How does a small protein take hold of a surface that is partly oily, partly charged and partly bare backbone? Nonpolar side chains need cover, charges need partners or water, and the edge of a strand offers hydrogen bonds only to a chain that lines up with it. Our site, on the universal stress protein UspA from Halobacteria, poses all three problems.

The target's sequence is: MSNTIVITTDGSEYSESAAEVGFEIAEKMNAAVHVLSVGDTNLTQISSIGGGPPKTKDDVTEIAAGWAADLAATARAEGLEVEEVVRTGIPAREIADYAAEIDADMIVIGTAGRSGIERMVVGSVTNKVVRTAPAPVVTVRPDGTVDAA

We begin with this 85-residue minibinder: MRKITVKIIQGDGPIDKISLEKINDNHYVLRIEGEDIKLEAEIYLKGDGFKINDKISSSNDSLAKRVLKFVKTVAWLLFVFLPRN

The predicted pose of the binder on its target:
């Protein structure tokens, strides 16, 4: 039975930096990587600035699929065994649920996301994953600091 | 060189205390205490991996499983990111 690591991406440079840490761990563990991106349904409930229609569930899922595909391609280019995973829903819930479904050994997630660096502390999605996930969470700060929780 | 920190799960979780003591570059001791669990794990880093010797007592099987996975995660972070002889 191989080890499994869930590595999450929201398409940001912060999640990409965190993923690099996850790839290094996965290489040493000889673990299968599950690249997970969640189409955030909170975005379907917000009108676009400029008056355009709200995003649909299909829209957010397609965006997440693109992010997962890009990161998975990078992981495969580094020689890792990769599962490409897309979910739609509340990000923290979907991440925790997926980790439970596969009995993951570890979740790797960045402390900052698309909301940017003006938040001086752990982002709300990451904080909720740390509090609720059934697997250990490795968080990666923008400065490269790695925390286990 | 990356900084590795170990945190207590936020909120009113089942863990009261956690500590990671460095004995030397190849040997760490991780201690976890909570209402339903007590663990002491010695983590020995080697050139191609690590070895964990642990003593665990727990009245909560799911918490024990989570804590044992946490110990392995800490060992992997120490092995992957910290210098050793």
């Amino acid at each position: 039975m191989s080890n499994t690591i869930v590595i999450t991406t929201d398409g940001s440079e912060y999640s990409e930096s965190a993923a690099e840490v996850g790839f290094e761990i996965a290489e040493k563990m000889n673990a299968a990587v599950h690249v997970l991106s969640v189409g955030d349904t909170n975005l379907t409930q917000i009108s676009s600035i400029g008056g355009g229609p709200p995003k649909t569930k299909d829209d957010v899922t397609e965006i997440a699929a693109g992010w997962a595909a890009d990161l998975a391609a990078t992981a495969r280019a580094e020689g890792l065994e990769v599962e490409e995973v897309v979910r739609t829903g509340i990000p923290a819930r979907e991440i925790a649920d997926y980790a439970a479904e596969i009995d993951a050994d570890m979740i790797v997630i960045g402390t900052a996301g698309r909301s940017g660096i003006e938040r001086m502390v752990v982002g709300s999605v990451t904080n909720k994953v740390v509090r609720t996930a059934p697997a250990p969470v490795v968080t990666v700060r923008p400065d490269g600091t790695v925390d286990a929780a | 060189m990356r900084k590795i920190t170990v945190k207590i799960i936020q909120g009113d979780g089942p863990i009261d205390k956690i500590s990671l003591e460095k004995i030397n570059d190849n040997h760490y001791v991780l201690r976890i205490e909570g209402e339903d669990i007590k663990l002491e794990a010695e983590i020995y880093l080697k050139g191609d991996g690590f070895k964990i010797n642990d003593k665990i007592s727990s009245s909560n099987d799911s918490l024990a499983k989570r804590v044992l996975k946490f110990v392995k995660t800490v060992a992997w972070l120490l092995f992957v990111f910290l210098p050793r002889n």

Every structure here is computed, and every verdict on binding comes from a predicted interface, not a measurement.

The binder's first strand runs along target residues V146 to A148, while its first helix lies across target I25, M29, M106, P136 and V138. Each round makes substitutions in the parent, meaning the best design so far.

What happens with K7M+F79M, one methionine in the strand and another in the helix? The pair is predicted to diminish binding, and the parent stays. Binder M7 keeps the backbone hydrogen bond to target A148 and still rests against D147, but cannot form lysine's salt bridge with that aspartate. Binder M79 only grazes target K28, where phenylalanine sat firmly. Elsewhere, binder D12 gains a salt bridge to target R131, while binder I4 leaves target V146. Either substitution could be responsible.

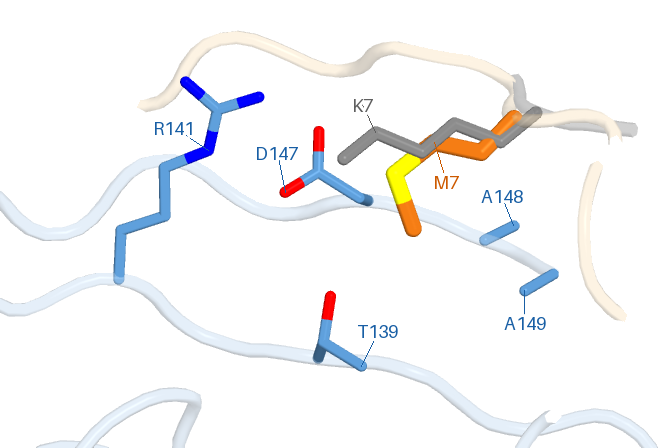
K7M is shown with the old side chain in gray, the new one in orange, and target T139, R141, D147, A148 and A149 in blue. Only one of the repeated predictions is pictured each time, with dashes for its possible hydrogen bonds; some don't hold up in repeat predictions, and the text doesn't count them.

And methionine on its own, as K3M? Predicted binding is about the same, so it is not adopted. Both residues hydrogen-bond to target V146 through the backbone, which probably explains the tolerance. Binder I4 again loses touch with V146, at no evident cost.

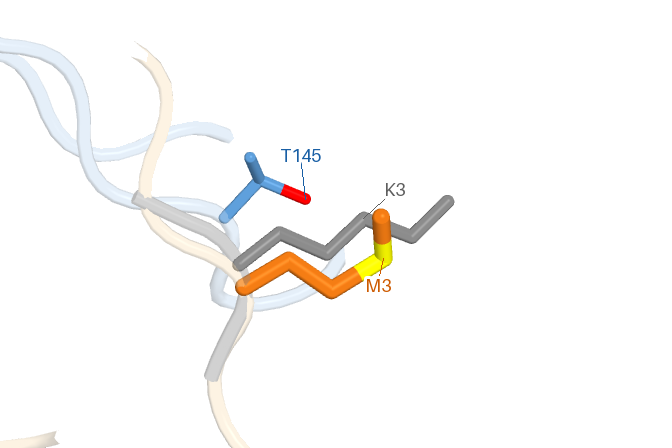
K3M appears beside target T145.

What would you expect from K7Y+V80I? The modelled interface holds roughly level, and we keep the parent. Binder Y7 gives up the salt bridge to target D147, but lies against T145 and D147 and adds a backbone hydrogen bond to V146. Binder I80 trades target E24 for I25 while staying on K28. Gains and losses may cancel, or each may be small.

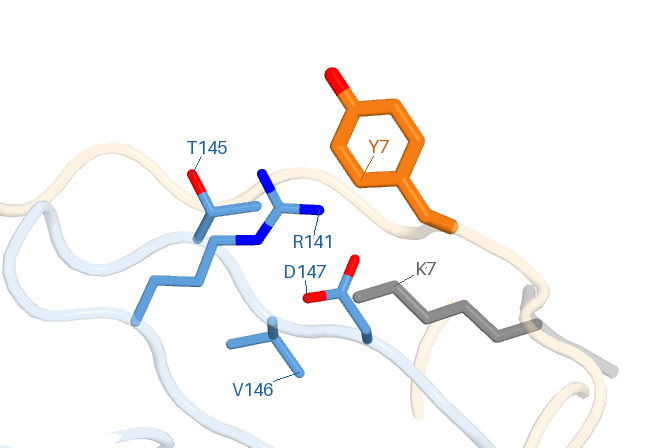
K7Y is drawn among target R141, T145, V146 and D147, with the old binder laid onto the new pose.

How about a loop and a helix substitution together, G11P+K65Y? This variant is predicted to bind better and becomes the parent. Binder G11 had no consistent partner, whereas proline brushes target R131. At binder position 65, a salt bridge to target D103 gives way to a tyrosine that both hydrogen-bonds to the aspartate and leans on it. Proline may steady the loop, and the ring may bury more surface, but we cannot divide the credit.

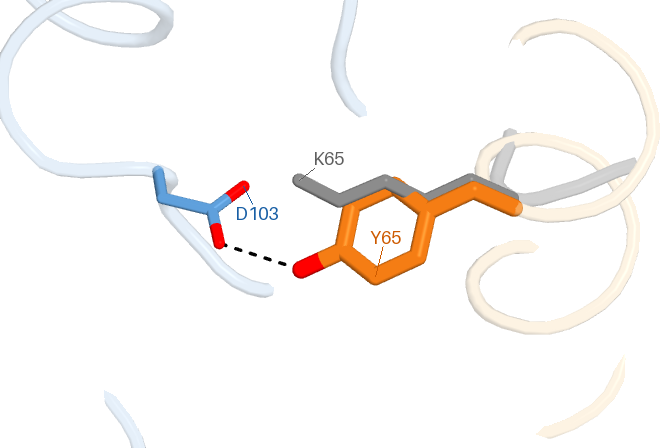
K65Y is seen next to target D103.

Where does Y65L+R66K take us? It is expected to hurt, and is set aside. Leucine has no hydroxyl, and binder L65 loses both the hydrogen bond and the packing with target D103. Binder K66 merely skims target A133 and P134, where arginine lay against P134, and binder F70 comes off target P136. A looser fit along this stretch of helix is the likely cause.

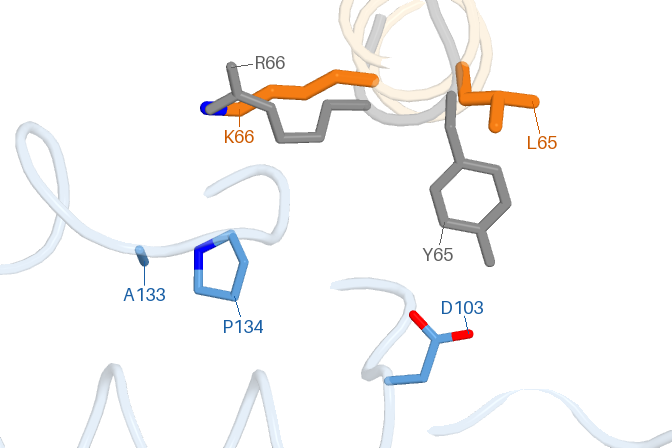
R66K and Y65L are shown with target D103, A133 and P134.

What does T5S+Q10K do? It leaves predicted binding essentially unchanged, so the parent stands. Binder S5 retains the backbone bond to target V146 but loses threonine's hydrogen bonds to D147 and A148. Binder Q10 lay against target R131 and bonded to the backbone of V130 and R131, while lysine finds no lasting contact. The contacts do not explain why these losses cost so little.

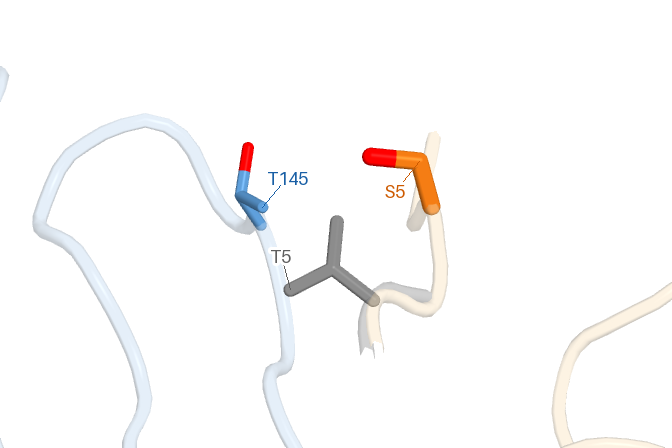
T5S is shown near target T145, with the old binder overlaid on the new pose.

Suppose we make L77E in the helix? This is predicted to impair binding severely, and is discarded. Binder L77 sits among target I25, V138, V146 and A148, all nonpolar. With glutamate, the binder cannot be placed reliably on the target, so there are no new contacts to read. Presumably the carboxylate would have to shed its water and enter a pocket with no countercharge.

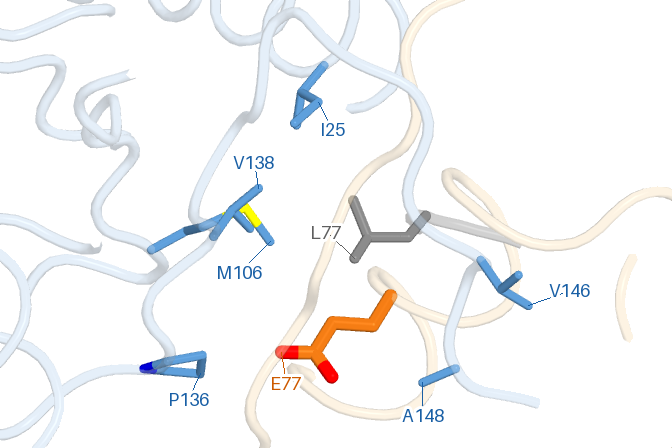
L77E is drawn with target I25, M106, P136, V138, V146 and A148.

How does K7E+F70H fare? The modelled interface deteriorates sharply, and the parent remains. Binder position 7 lies between opposite charges, so glutamate gains a salt bridge to target R141 but meets a like charge in D147. Binder H70 stays on target A148 and A149 and hydrogen-bonds to the latter's backbone, yet loses phenylalanine's contact with P136. Binder Y65 also lets go of target D103. Repulsion and a more polar ring may both contribute; a new salt bridge is evidently no guarantee.

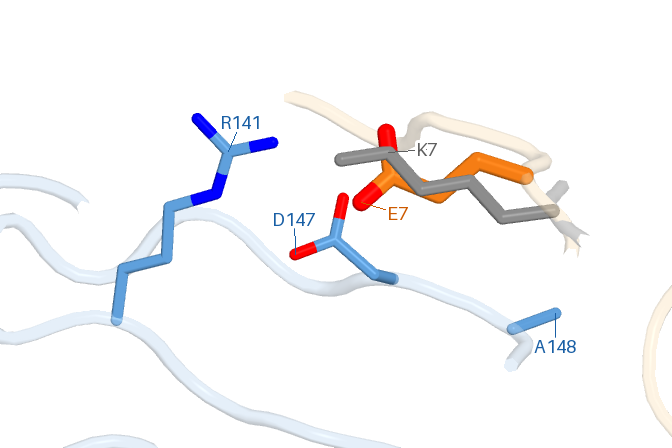
K7E appears with target R141, D147 and A148.

What is your guess for K3F+R66E? It is predicted to bind far worse, and we drop it. Binder F3 keeps the backbone bond to target V146. Binder E66 rests on target P134 as arginine did, but brings a negative charge close to D103. That repulsion is the natural suspect, although R66E is never tested alone.

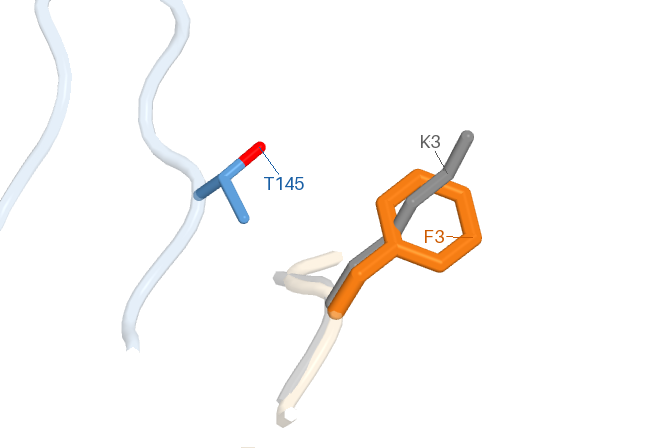
K3F is pictured beside target T145.

What about Q10M by itself? It is expected to hurt, so glutamine stays. Methionine lacks glutamine's amide, and binder M10 loses the hydrogen bonds to the target backbone at V130 and R131, along with the packing against R131. Binder R2 also loses a bond to target G144. Remember, though, that K10 lost the same loop contacts without a net penalty when paired with T5S, so their loss may not be the whole explanation.

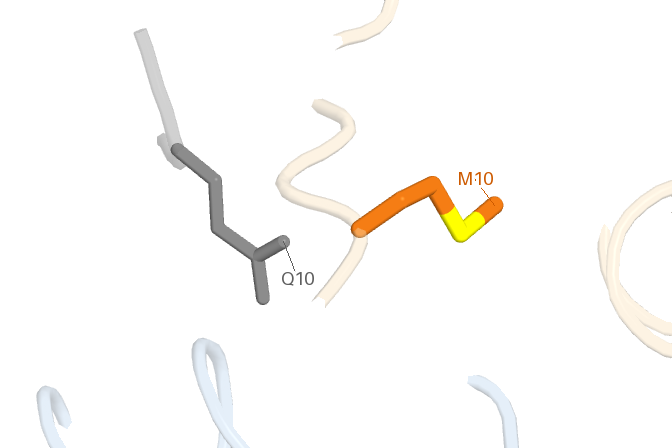
Q10M is shown with the old binder laid onto the new pose and no target residue near enough to draw.

What follows from I9A+V74A+L77I? Together they are predicted to diminish binding greatly, and none is kept. Of leucine's nonpolar partners, binder I77 retains only target V138. Binder A74 loses valine's faint touch on target A148, and binder position 9 moves from target V130 and A149 to T132 and A133. The whole binder shifts, breaking the backbone bonds from its T5 to target V146 and A148. All these side chains remain hydrophobic, which suggests that size and shape matter too.

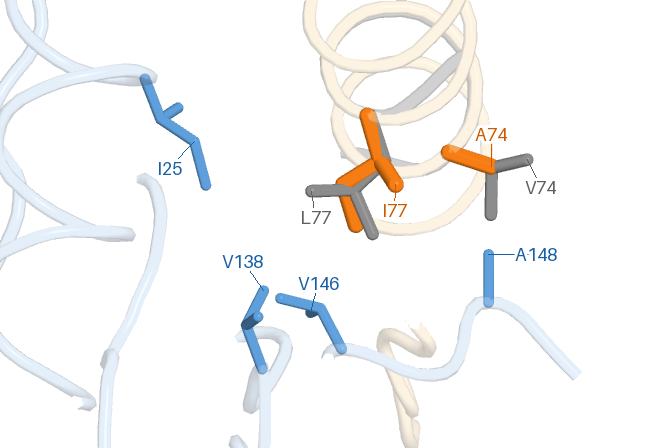
L77I and V74A are seen with target I25, V138, V146 and A148.

And if we combine K7E+Q10M+W76Q? The combination is predicted to impair binding heavily, leaving the parent in place. No trustworthy arrangement of the complex emerges. In the parent, binder K7 lies on target D147, binder Q10 engages target R131, and binder W76 covers target K28 and M29. Removing that broad ring plausibly adds to the damage, but Q10M is already unfavorable alone and K7E has appeared in another poor variant.

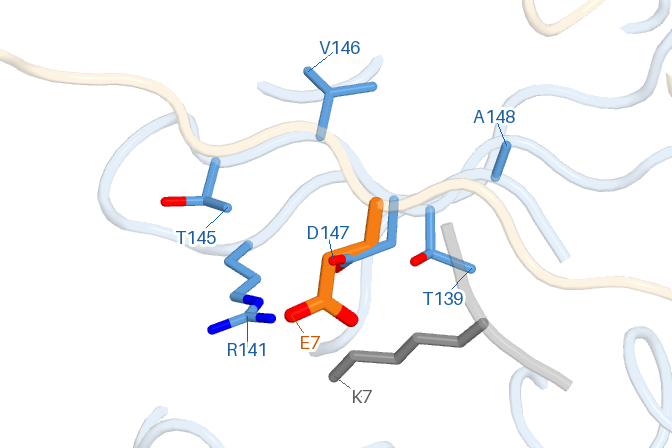
K7E is drawn near target R141, V146, D147 and A148, with the variant laid onto the earlier design's pose.

How does the helix respond to F70M+W76I+F79E? The modelled interface deteriorates badly, and we return to the parent. Binder M70 scarcely reaches target A148 and A149, and misses P136 altogether. Binder I76 keeps target M29 but exchanges K28 for M106. Binder position 79 has no stable contact before or after. Lost aromatic coverage is a reasonable reading, though no single substitution is isolated.

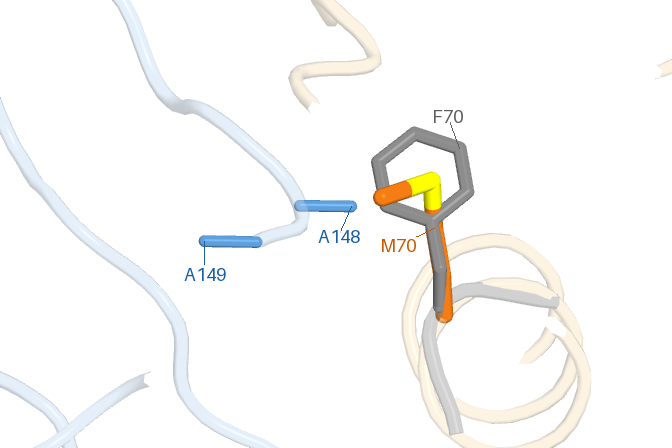
F70M is shown by target A148 and A149, with the old binder superposed on the new pose.

What does proline do in the loop as I9P? It is predicted to boost binding, and is carried forward. Binder P9 touches target V130 and A149 just as isoleucine did, so the contacts do not account for the gain. Because proline's ring restricts the backbone, it may hold the loop nearer its bound shape.

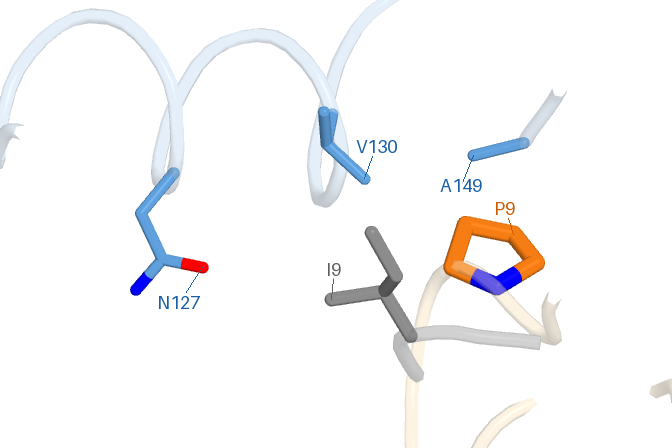
I9P appears among target N127, V130 and A149.

What would K3E+P14A bring? It is expected to hurt a great deal, and is not retained. Binder K3 lay against target T145 and paired with the backbone of V146. Glutamate instead engages target R141, through both a salt bridge and the backbone, and sits near the like charge of D147. The binder moves, and its T5 loses hydrogen bonds to target V146, D147 and A148. The new charge may pull the strand out of register. Binder position 14 has no regular partner either way, but removing its proline could also matter.

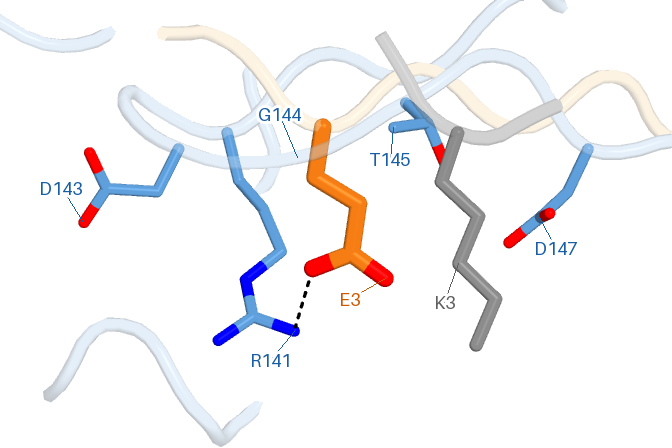
K3E is drawn with target R141, D143, G144, T145 and D147, the old binder laid onto the new pose.

How will M1E+Q10N+V80I turn out? The set is predicted to improve binding and gives us a new parent. Binder position 1 stays free of lasting contacts. Binder N10 keeps an amide and still rests on target R131, now hydrogen-bonding to the arginine itself where glutamine used its backbone. Binder I80 again swaps target E24 for the nonpolar I25 while keeping K28, and binder K69 picks up target D105. V80I was earlier part of a neutral pair, and nothing here singles out one substitution.

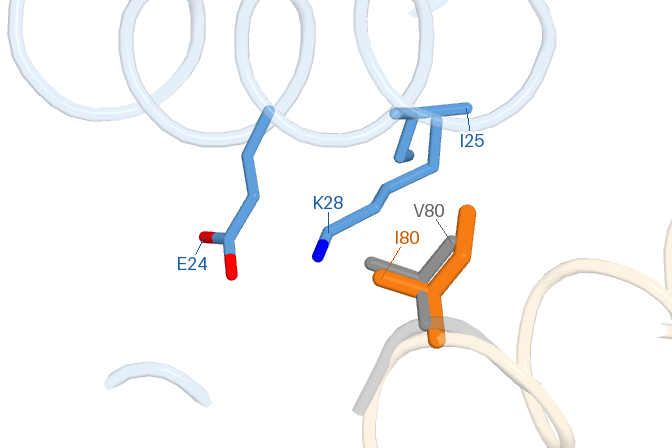
V80I is shown with target E24, I25 and K28.

What happens with L77I alone? It is predicted to bind worse, so leucine stays. Binder I77 keeps target V138 and V146 but no longer reaches I25. Isoleucine has the same atoms as leucine but branches nearer the backbone, which apparently suits this pocket less well.

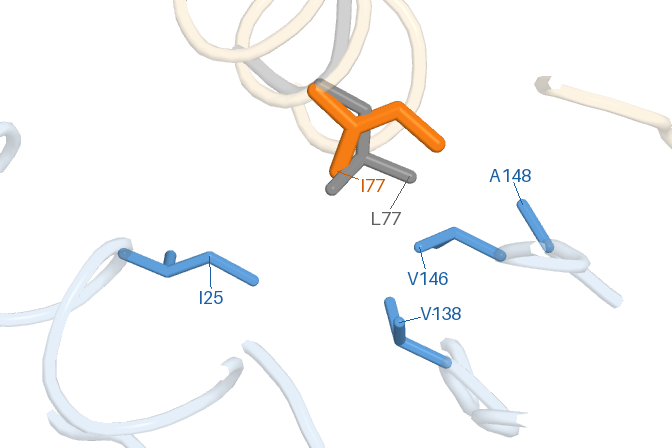
L77I is seen among target I25, V138, V146 and A148.

The best design overall carries M1E+I9P+Q10N+G11P+K65Y+V80I. It is predicted to bind far better than the start, and its interface is modelled with confidence.

Its sequence is: ERKITVKIPNPDGPIDKISLEKINDNHYVLRIEGEDIKLEAEIYLKGDGFKINDKISSSNDSLAYRVLKFVKTVAWLLFIFLPRN

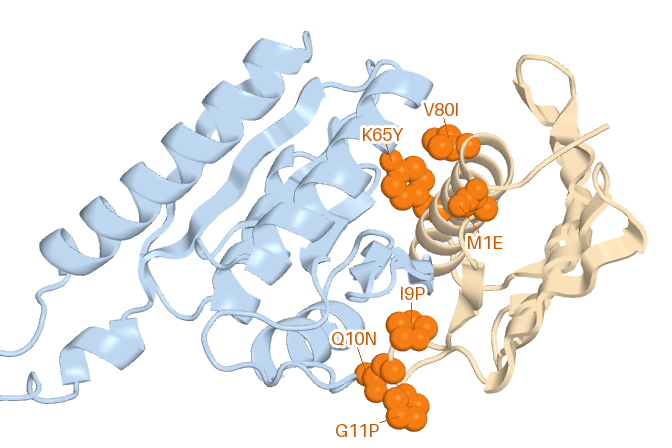
The whole final complex shows the target in pale blue, the binder in pale orange, and side chains that differ from the start as orange spheres.

So what does this target want? The predictions favor a helix with a well-fitted nonpolar face. The clearest case is leucine at binder position 77, against target I25, V138 and V146. Around it sit binder T73, I80 and the aromatic F70, W76 and F81, though T73 and F81 are never varied, and the others change only alongside further substitutions. Near target D103 and P134, the favored arrangement has a hydrogen-bonding tyrosine at binder position 65, with positive side chains at 66 and 69.

The predictions also favor keeping binder positions 3, 5 and 7 in backbone register with target V146 and A148, with some freedom in their side chains. In the loop beside target V130 and R131, they favor prolines at binder positions 9 and 11 with an amide between them. They argue against charge or altered branching at binder position 77 and, less certainly because the evidence comes from combinations, against acids at 3, 7 and 66 and smaller or more polar side chains at 70 and 76.